Scientist: The target is a cupin type-2 domain-containing protein from Actinomycetes, possibly one domain of it: MVVRPGEGRTFAYAGQPMRVLAETQGFAVVEMTVPPRFAGPVPHRHHGFDEGIHVLSGTLLLTYGTDDPVEATAGAFCLTPRGVRHTFANPTDEPAQVLGLWSPGPAGLAFMADVGALIPPGGAPDPAEVAAVYAAHDSDLLP

The starting design is a 64-residue minibinder: MMTKEEAEKVLEAVKELEKETGDPQVGYLRIALPILIALGDYEEVKRRIKRFEPDNPELQELVK

Modelled complex:
Amino acid sequence: MVVRPGEGRTFAYAGQPMRVLAETQGFAVVEMTVPPRFAGPVPHRHHGFDEGIHVLSGTLLLTYGTDDPVEATAGAFCLTPRGVRHTFANPTDEPAQVLGLWSPGPAGLAFMADVGALIPPGGAPDPAEVAAVYAAHDSDLLP
Amino acid sequence: MMTKEEAEKVLEAVKELEKETGDPQVGYLRIALPILIALGDYEEVKRRIKRFEPDNPELQELVK
């Protein structure tokens, strides 16, 4: 099976379409543009799935645990094993193109779809609803 | 150390900035701030303002 450019179902996250390239029990892959000056999610961790971000172009800033942020540019792979506190951002004035990966696939996609649904166009999500989604997906918000 | 009241002033200033400018990049900053305030992570609020609005004197004064 080949998924060609522009093919695949989409769902929204922070106003950006996430395009599903692969969806299996073992893993999922989505394509996403991380906008310029994207501040990113609150630091958090997931216990139900591993996460990866492969940078195709542009720059991401990754924070793991309490370490200093690490810059990731084109070709880099950002691995976040389950249980690891993390966040990401794009502090640059250029967009970043990335592949997001999760294993198991259904666990990661369900989380991303649910949290994406909480971020309305032009509005801020309700903190209580965000906390409920994280709890439902075996995940912690870690400031 | 930033207080909850100071962090809430930052959030209101960011909302006004987004409203005045229509800048979606300010919108991305605003999304996490209510959550950070609810979690009590005011230092992360400050850090994000310094990183993502470094040239805004009003916001920089609020996080000074």
């Amino acid at each position: 099976m080949v998924v060609r450019p522009g093919e695949g179902r989409t769902f929204a996250y922070a106003g950006q379409p996430m395009r599903v390239l692969a969806e299996t029990q073992g893993f999922a892959v989505v394509e996403m543009t991380v906008p310029p000056r994207f501040a990113g999610p609150v630091p958090h961790r997931h216990h139900g799935f591993d996460e990866g971000i492969h940078v195709l172009s542009g720059t991401l800033l990754l924070t793991y645990g309490t370490d200093d942020p690490v810059e990731a540019t084109a070709g880099a792979f950002c691995l976040t094993p389950r249980g690891v506190r993390h966040t990401f951002a794009n502090p640059t004035d250029e967009p970043a193109q990335v592949l997001g990966l999760w294993s198991p696939g259904p666990a990661g996609l369900a989380f991303m779809a649910d949290v994406g649904a909480l971020i309305p166009p032009g509005g801020a999500p309700d903190p209580a609803e965000v906390a409920a989604v994280y709890a439902a997906h075996d995940s912690d918000l870690l400031p | 150390m930033m207080t909850k009241e100071e962090a809430e002033k930052v959030l209101e200033a960011v909302k006004e900035l987004e409203k005045e400018t229509g800048d979606p990049q300010v919108g991305y900053l605003r999304i996490a701030l209510p959550i950070l305030i609810a979690l009590g992570d005011y230092e992360e609020v400050k850090r994000r303002i310094k990183r993502f609005e470094p040239d805004n004197p009003e916001l920089q004064e609020l996080v000074k």

Where do they meet?

Colleague: The binder's second and third helices face a proline-rich surface, mainly the target's Pro35 to Pro43 loop, Ile119 to Val130, and the Leu141 to Pro143 tail. All structures and binding effects here come from computed predictions, not measurements. Mutated residues are always the binder's, and the partners they touch are the target's.

Scientist: Take tyrosine 28 to valine. In helix 2, the tyrosine hydrogen-bonds to target Gln16 and rests against Pro35 and Phe38.

Colleague: The mutant is a poorer predicted binder and has no reliable placement. Valine can neither make that bond nor reach as far, which may matter in this starting context.

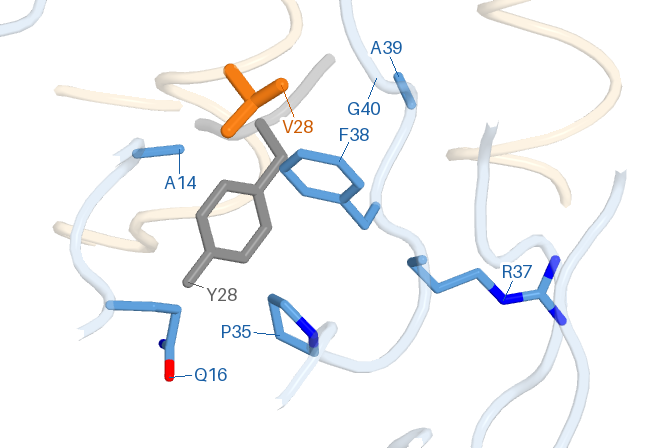
Tyrosine 28 to valine near Gln16, Pro35 and Phe38, with the old side chain gray, the new one orange and target residues blue. Only one of the repeated predictions is pictured each time, with dashes for its possible hydrogen bonds; a bond that most other predictions lack is treated as absent in the text.

Scientist: What about proline 34 to alanine, aspartate 41 to asparagine and arginine 51 to methionine? They touch target Pro127, Pro143, and Leu61 with Pro91, respectively.

Colleague: The modelled interface improves, making this the current lead. Those contacts persist, and Met51 adds a backbone hydrogen bond to target Arg37, though binder Arg30 loses its bond to Gly123. Methionine may suit its nonpolar neighbors, and alanine may regularize helix 2, but the credit cannot be divided.

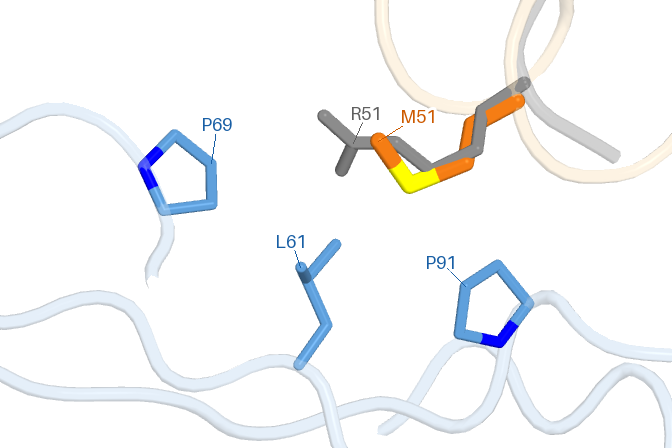
Arginine 51 to methionine beside target Leu61 and Pro91.

Scientist: Glycine 27 in helix 2 only grazes target Pro120. How does glycine 27 to tryptophan fare?

Colleague: It is predicted to be harmful. Tryptophan reaches Ile119, Gly123 and Ala124 and hydrogen-bonds to the Gly123 backbone, but binder Pro24 loses Pro121 and binder Ile31 loses Pro120. Its bulk probably disturbs the existing fit.

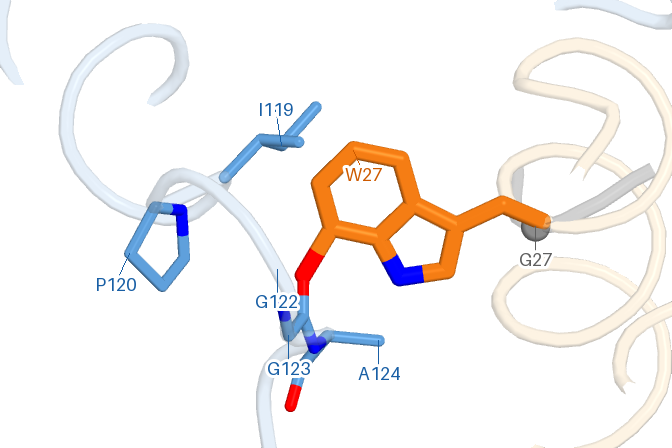
Glycine 27 to tryptophan beside target Ile119, Gly123 and Ala124.

Scientist: Consider glutamine 25 to glutamate, alanine 38 to glutamate and arginine 48 to isoleucine. Gln25 touches target Pro35, Ala38 has no steady partner, and Arg48, in helix 3, hydrogen-bonds to the backbone of Ala39, Gly40 and Pro41.

Colleague: The modelled interface deteriorates sharply, leaving no trustworthy pose. Isoleucine's side chain cannot make those bonds, although the new negative charges could also contribute.

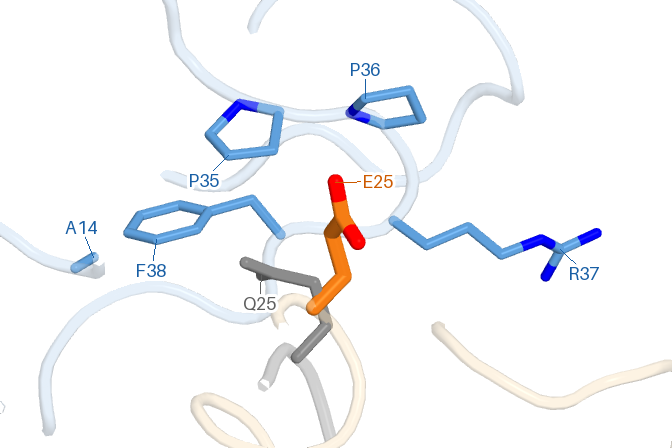
Glutamine 25 to glutamate near target Pro35 and Arg37.

Scientist: And leucine 36 to glutamine, arginine 48 to glycine and phenylalanine 52 to leucine? Leu36 meets target Val42, Arg48 bonds to the loop backbone, and Phe52 lies against Arg37, Phe38, Ala39, Ala89 and Pro91.

Colleague: That gives a much poorer predicted binder with an uncertain placement. It loses a hydrogen-bond donor, an aromatic ring and a nonpolar contact together, and any could be responsible.

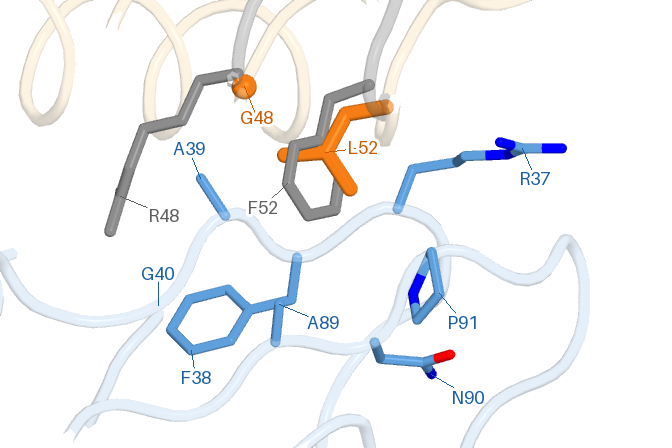
Phenylalanine 52 to leucine and arginine 48 to glycine near target Phe38, Gly40 and Pro91.

Scientist: Next come alanine 32 to glycine and glutamate 53 to leucine. Ala32 brushes target Gly40 and Val42, while Glu53, in a loop, has no steady partner.

Colleague: The pair is predicted to be helpful and joins the current lead. Gly32 only skims Val42, Leu53 finds no lasting contact, and binder Arg48 loses its bond to Ala39. The contacts don't explain the gain.

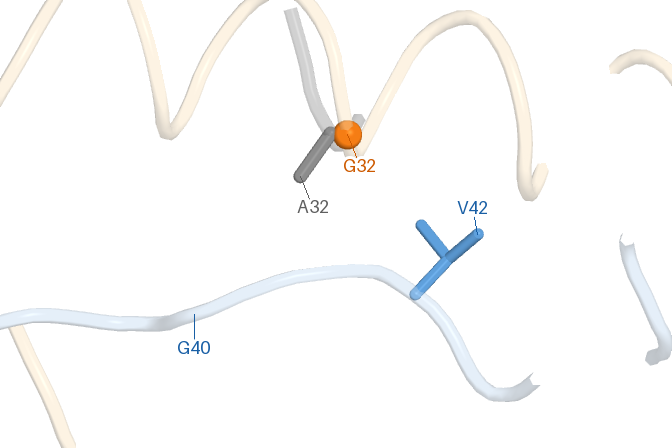
Alanine 32 to glycine beside target Gly40 and Val42.

Scientist: What of isoleucine 31 to arginine, isoleucine 35 to leucine and arginine 47 to phenylalanine? Ile31 meets target Pro120 and Pro125; Ile35 meets Val42, Pro127, Val130 and Leu141; Arg47 grazes Leu61.

Colleague: They are predicted to be very harmful. Arg31 trades Pro120 for Ile119, Leu35 loses Leu141, and Phe47 just brushes Pro69. Binder Pro24 also leaves Pro120 and Pro121. Charge and altered branching may both fit this nonpolar patch badly.

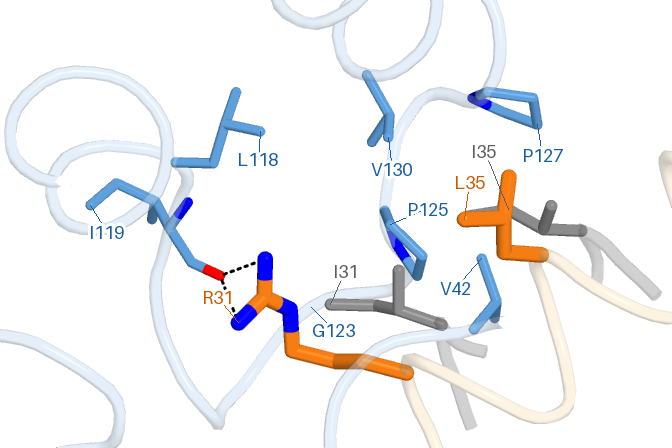
Isoleucine 35 to leucine and isoleucine 31 to arginine near target Val42, Pro125 and Val130.

Scientist: Take glutamine 25 to phenylalanine with leucine 36 to tyrosine. The originals touch target Pro35 and Val42, respectively.

Colleague: The mutant is a far poorer predicted binder, without a dependable pose. One or both rings may be too large for the space along helix 2.

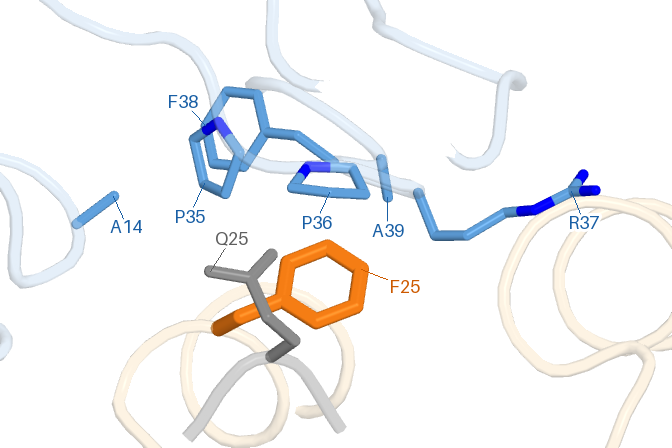
Glutamine 25 to phenylalanine near target Pro35 and Phe38.

Scientist: How about proline 24 to tyrosine, glycine 32 to leucine and leucine 39 to methionine? Pro24 rests on target Pro120 and Pro121, Gly32 skims Val42, and Leu39 meets Leu142 and Pro143.

Colleague: The modelled interface deteriorates greatly. Tyr24 touches Ala14, Gly15 and Pro121 and bonds to the backbone of Gly15 and Ile119. Leu32 meets Ala39 and Val42, and Met39 shifts to Val42, Leu141 and Leu142. Yet binder Ile35 loses Leu141 and binder Arg48 loses its Gly40 bond, suggesting that the added bulk displaces useful contacts.

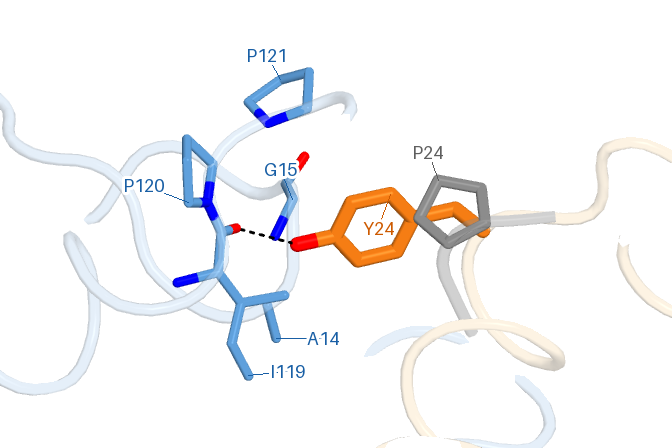
Proline 24 to tyrosine near target Gly15, Ile119 and Pro121.

Scientist: What does arginine 47 to isoleucine do alone? The arginine, in helix 3, only just reaches target Leu61.

Colleague: It is predicted to be harmful. Isoleucine has no steady partner, but so faint a lost contact hardly explains the result.

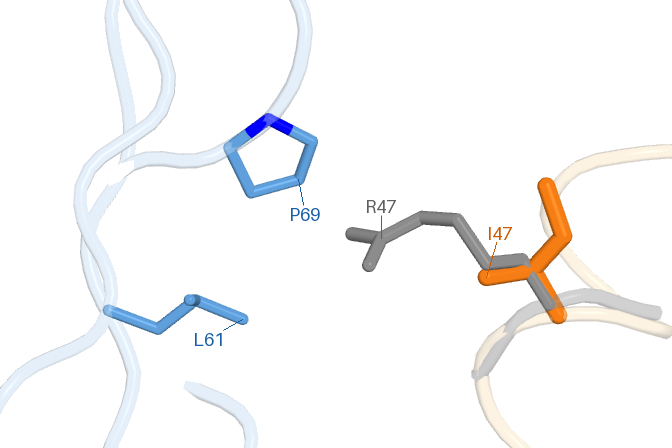
Arginine 47 to isoleucine near target Leu61 and Pro69.

Scientist: Now tyrosine 28 to valine comes up on the current lead, where the tyrosine lies against target Phe38, Gly40 and Ile119.

Colleague: This time the mutant is a better predicted binder and becomes the current lead. Val28 meets Phe38 and Pro120, binder Gln25 gains Phe38 and binder Leu29 gains Ala39, though Arg48 gives up its Gly40 bond. The tyrosine had already lost its Gln16 bond in this background, so shrinking it may cost little and let the helix settle closer.

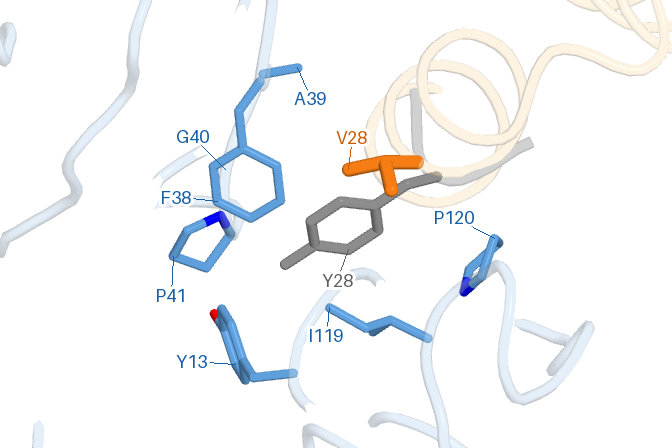
Tyrosine 28 to valine near target Phe38 and Pro120.

Scientist: And proline 24 to tyrosine with arginine 48 to valine? Pro24 contacts target Pro120 and Pro121, and Arg48 bonds to the Pro41 backbone.

Colleague: The combination is predicted to be severely harmful, and no convincing pose emerges. Valine cannot supply that bond, and tyrosine may crowd the prolines, but their effects are inseparable here.

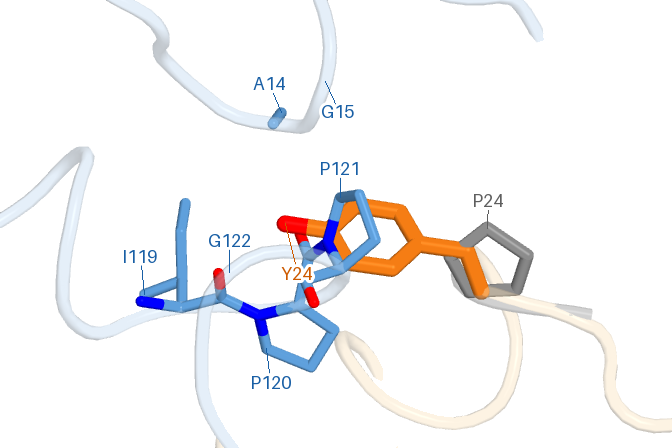
Proline 24 to tyrosine near target Pro120 and Pro121, with the mutant overlaid on the earlier design's pose.

Scientist: Consider valine 28 to glycine, leucine 29 to phenylalanine and phenylalanine 52 to lysine. Val28 touches target Phe38 and Pro120, Leu29 touches Ala39, and Phe52 spans Arg37 to Ala39, Ala89 and Pro91.

Colleague: The modelled interface deteriorates. Gly28 has no steady partner, Phe29 keeps Ala39, and Lys52 retains only Arg37, bonding to its backbone. Binder Gln25 and Arg48 also gain hydrogen bonds, but these apparently cannot repay the lost nonpolar packing.

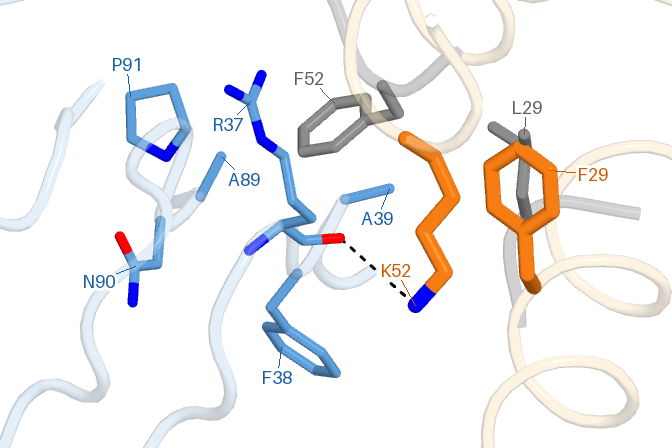
Phenylalanine 52 to lysine and leucine 29 to phenylalanine near target Arg37, Ala39 and Pro91.

Scientist: What about leucine 39 to glutamine and proline 54 to isoleucine? Leu39 lies along target Leu141 to Pro143, and Pro54, in a loop, brushes Arg37.

Colleague: The result is a poorer predicted binder. Gln39 keeps only Pro143, which binder Asn41 loses, while Ile54 still just brushes Arg37. A polar amide probably suits that greasy tail less than leucine does.

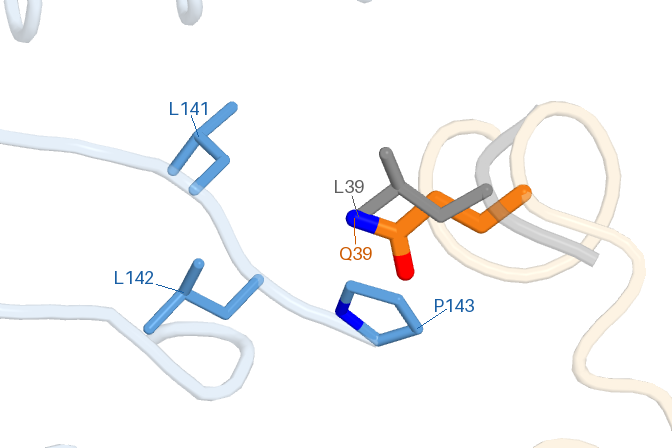
Leucine 39 to glutamine beside target Leu141, Leu142 and Pro143.

Scientist: How does glutamine 25 to proline fare? The glutamine now touches target Pro35 and Phe38.

Colleague: That mutation is predicted to be harmful. Pro25 keeps only Pro35, binder Pro24 and Val28 lose Pro120, and binder Leu39 loses Leu141. A second consecutive proline may shift how helix 2 sits.

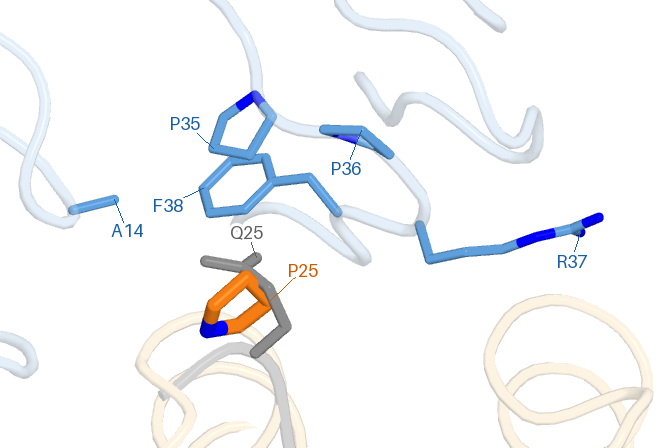
Glutamine 25 to proline near target Pro35 and Phe38.

Scientist: Take valine 28 to tyrosine with isoleucine 35 to threonine. Val28 meets target Phe38 and Pro120; Ile35 meets Val42, Pro127, Val130 and Leu141.

Colleague: The modelled interface deteriorates markedly. Tyr28 returns to Phe38, Gly40 and Ile119, and Thr35 holds only Val42. The reversal undoes an earlier gain, and threonine is probably too small and polar to bridge its patch.

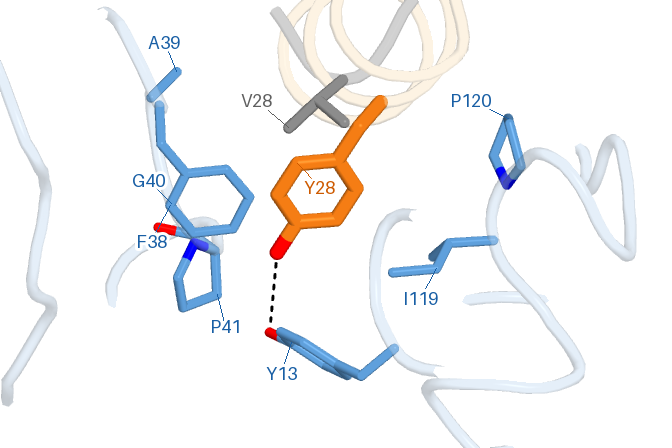
Valine 28 to tyrosine near target Phe38, Gly40 and Ile119.

Scientist: And leucine 39 to histidine with phenylalanine 52 to arginine? Leu39 covers the target's tail, and Phe52 sits between the Arg37 to Ala39 stretch and Ala89 and Pro91.

Colleague: This is a much poorer predicted binder, with no settled placement. Both mutations put polar groups on largely nonpolar surfaces, plausibly weakening two separate footholds.

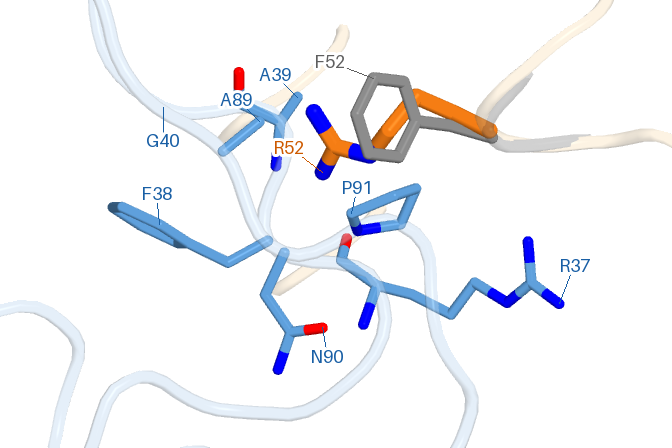
Phenylalanine 52 to arginine near target Phe38, Ala89 and Pro91, with the mutant overlaid on the earlier design's pose.

Scientist: What does arginine 48 to serine do alone? The arginine hydrogen-bonds to the backbone of target Pro41.

Colleague: It is predicted to be very harmful, and the pose becomes unreliable. Serine is probably too short to reach that backbone. This isolates Arg48 as important, consistent with every other mutant that replaces it.

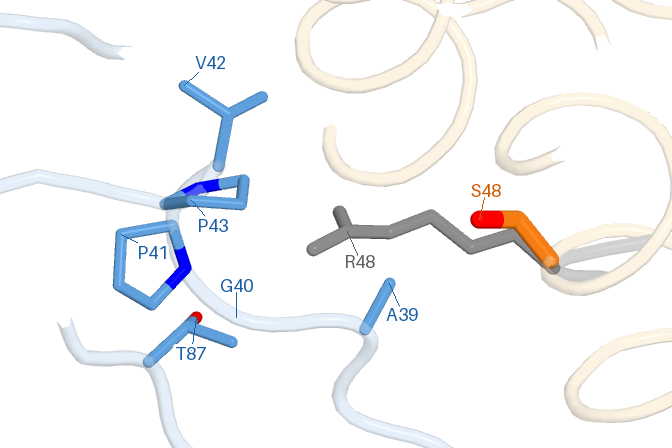
Arginine 48 to serine near target Gly40 and Pro41, with the mutant overlaid on the earlier design's pose.

Scientist: Which design comes out best overall?

Colleague: The current lead, a far better predicted binder than the start, with a confidently modelled interface. It carries Val28, Gly32, Ala34, Asn41, Met51 and Leu53: MMTKEEAEKVLEAVKELEKETGDPQVGVLRIGLAILIALGNYEEVKRRIKMFLPDNPELQELVK

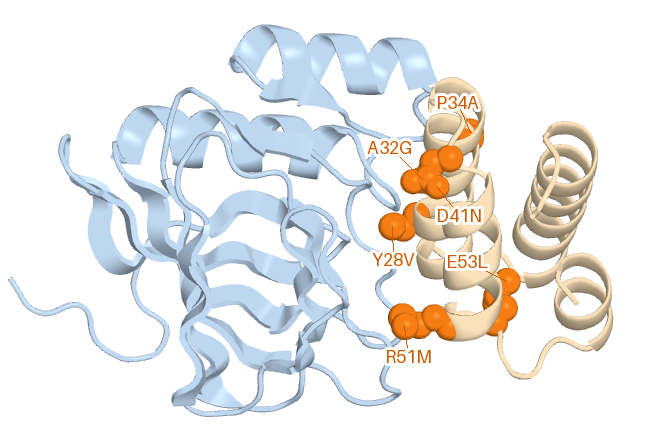
The whole final complex, with the target pale blue, the binder pale orange and side chains that differ from the start as orange spheres.

Scientist: So what does this target want from a binder?

Colleague: The predictions favor a long hydrogen-bond donor, Arg48, reaching the target's Pro41 backbone, amid well-fitted nonpolar packing. On helix 3, that means aromatic Phe52 between target Phe38 and Pro91, and Met51 against Leu61. On helix 2, it means Pro24 and Ile31 against the prolines from Pro120 to Pro125, Ile35 and Leu36 on Val42, and Leu39 along the tail. Much of that evidence comes from combined mutations, so individual preferences remain tentative.

They also favor keeping binder Gln25 and Arg47, and a compact valine at 28, though only in the later background. They disfavor shortening Arg48, putting polar groups at 31, 35, 39 or 52, and adding bulk at 24, 27 or 32, where new contacts come at the expense of existing ones.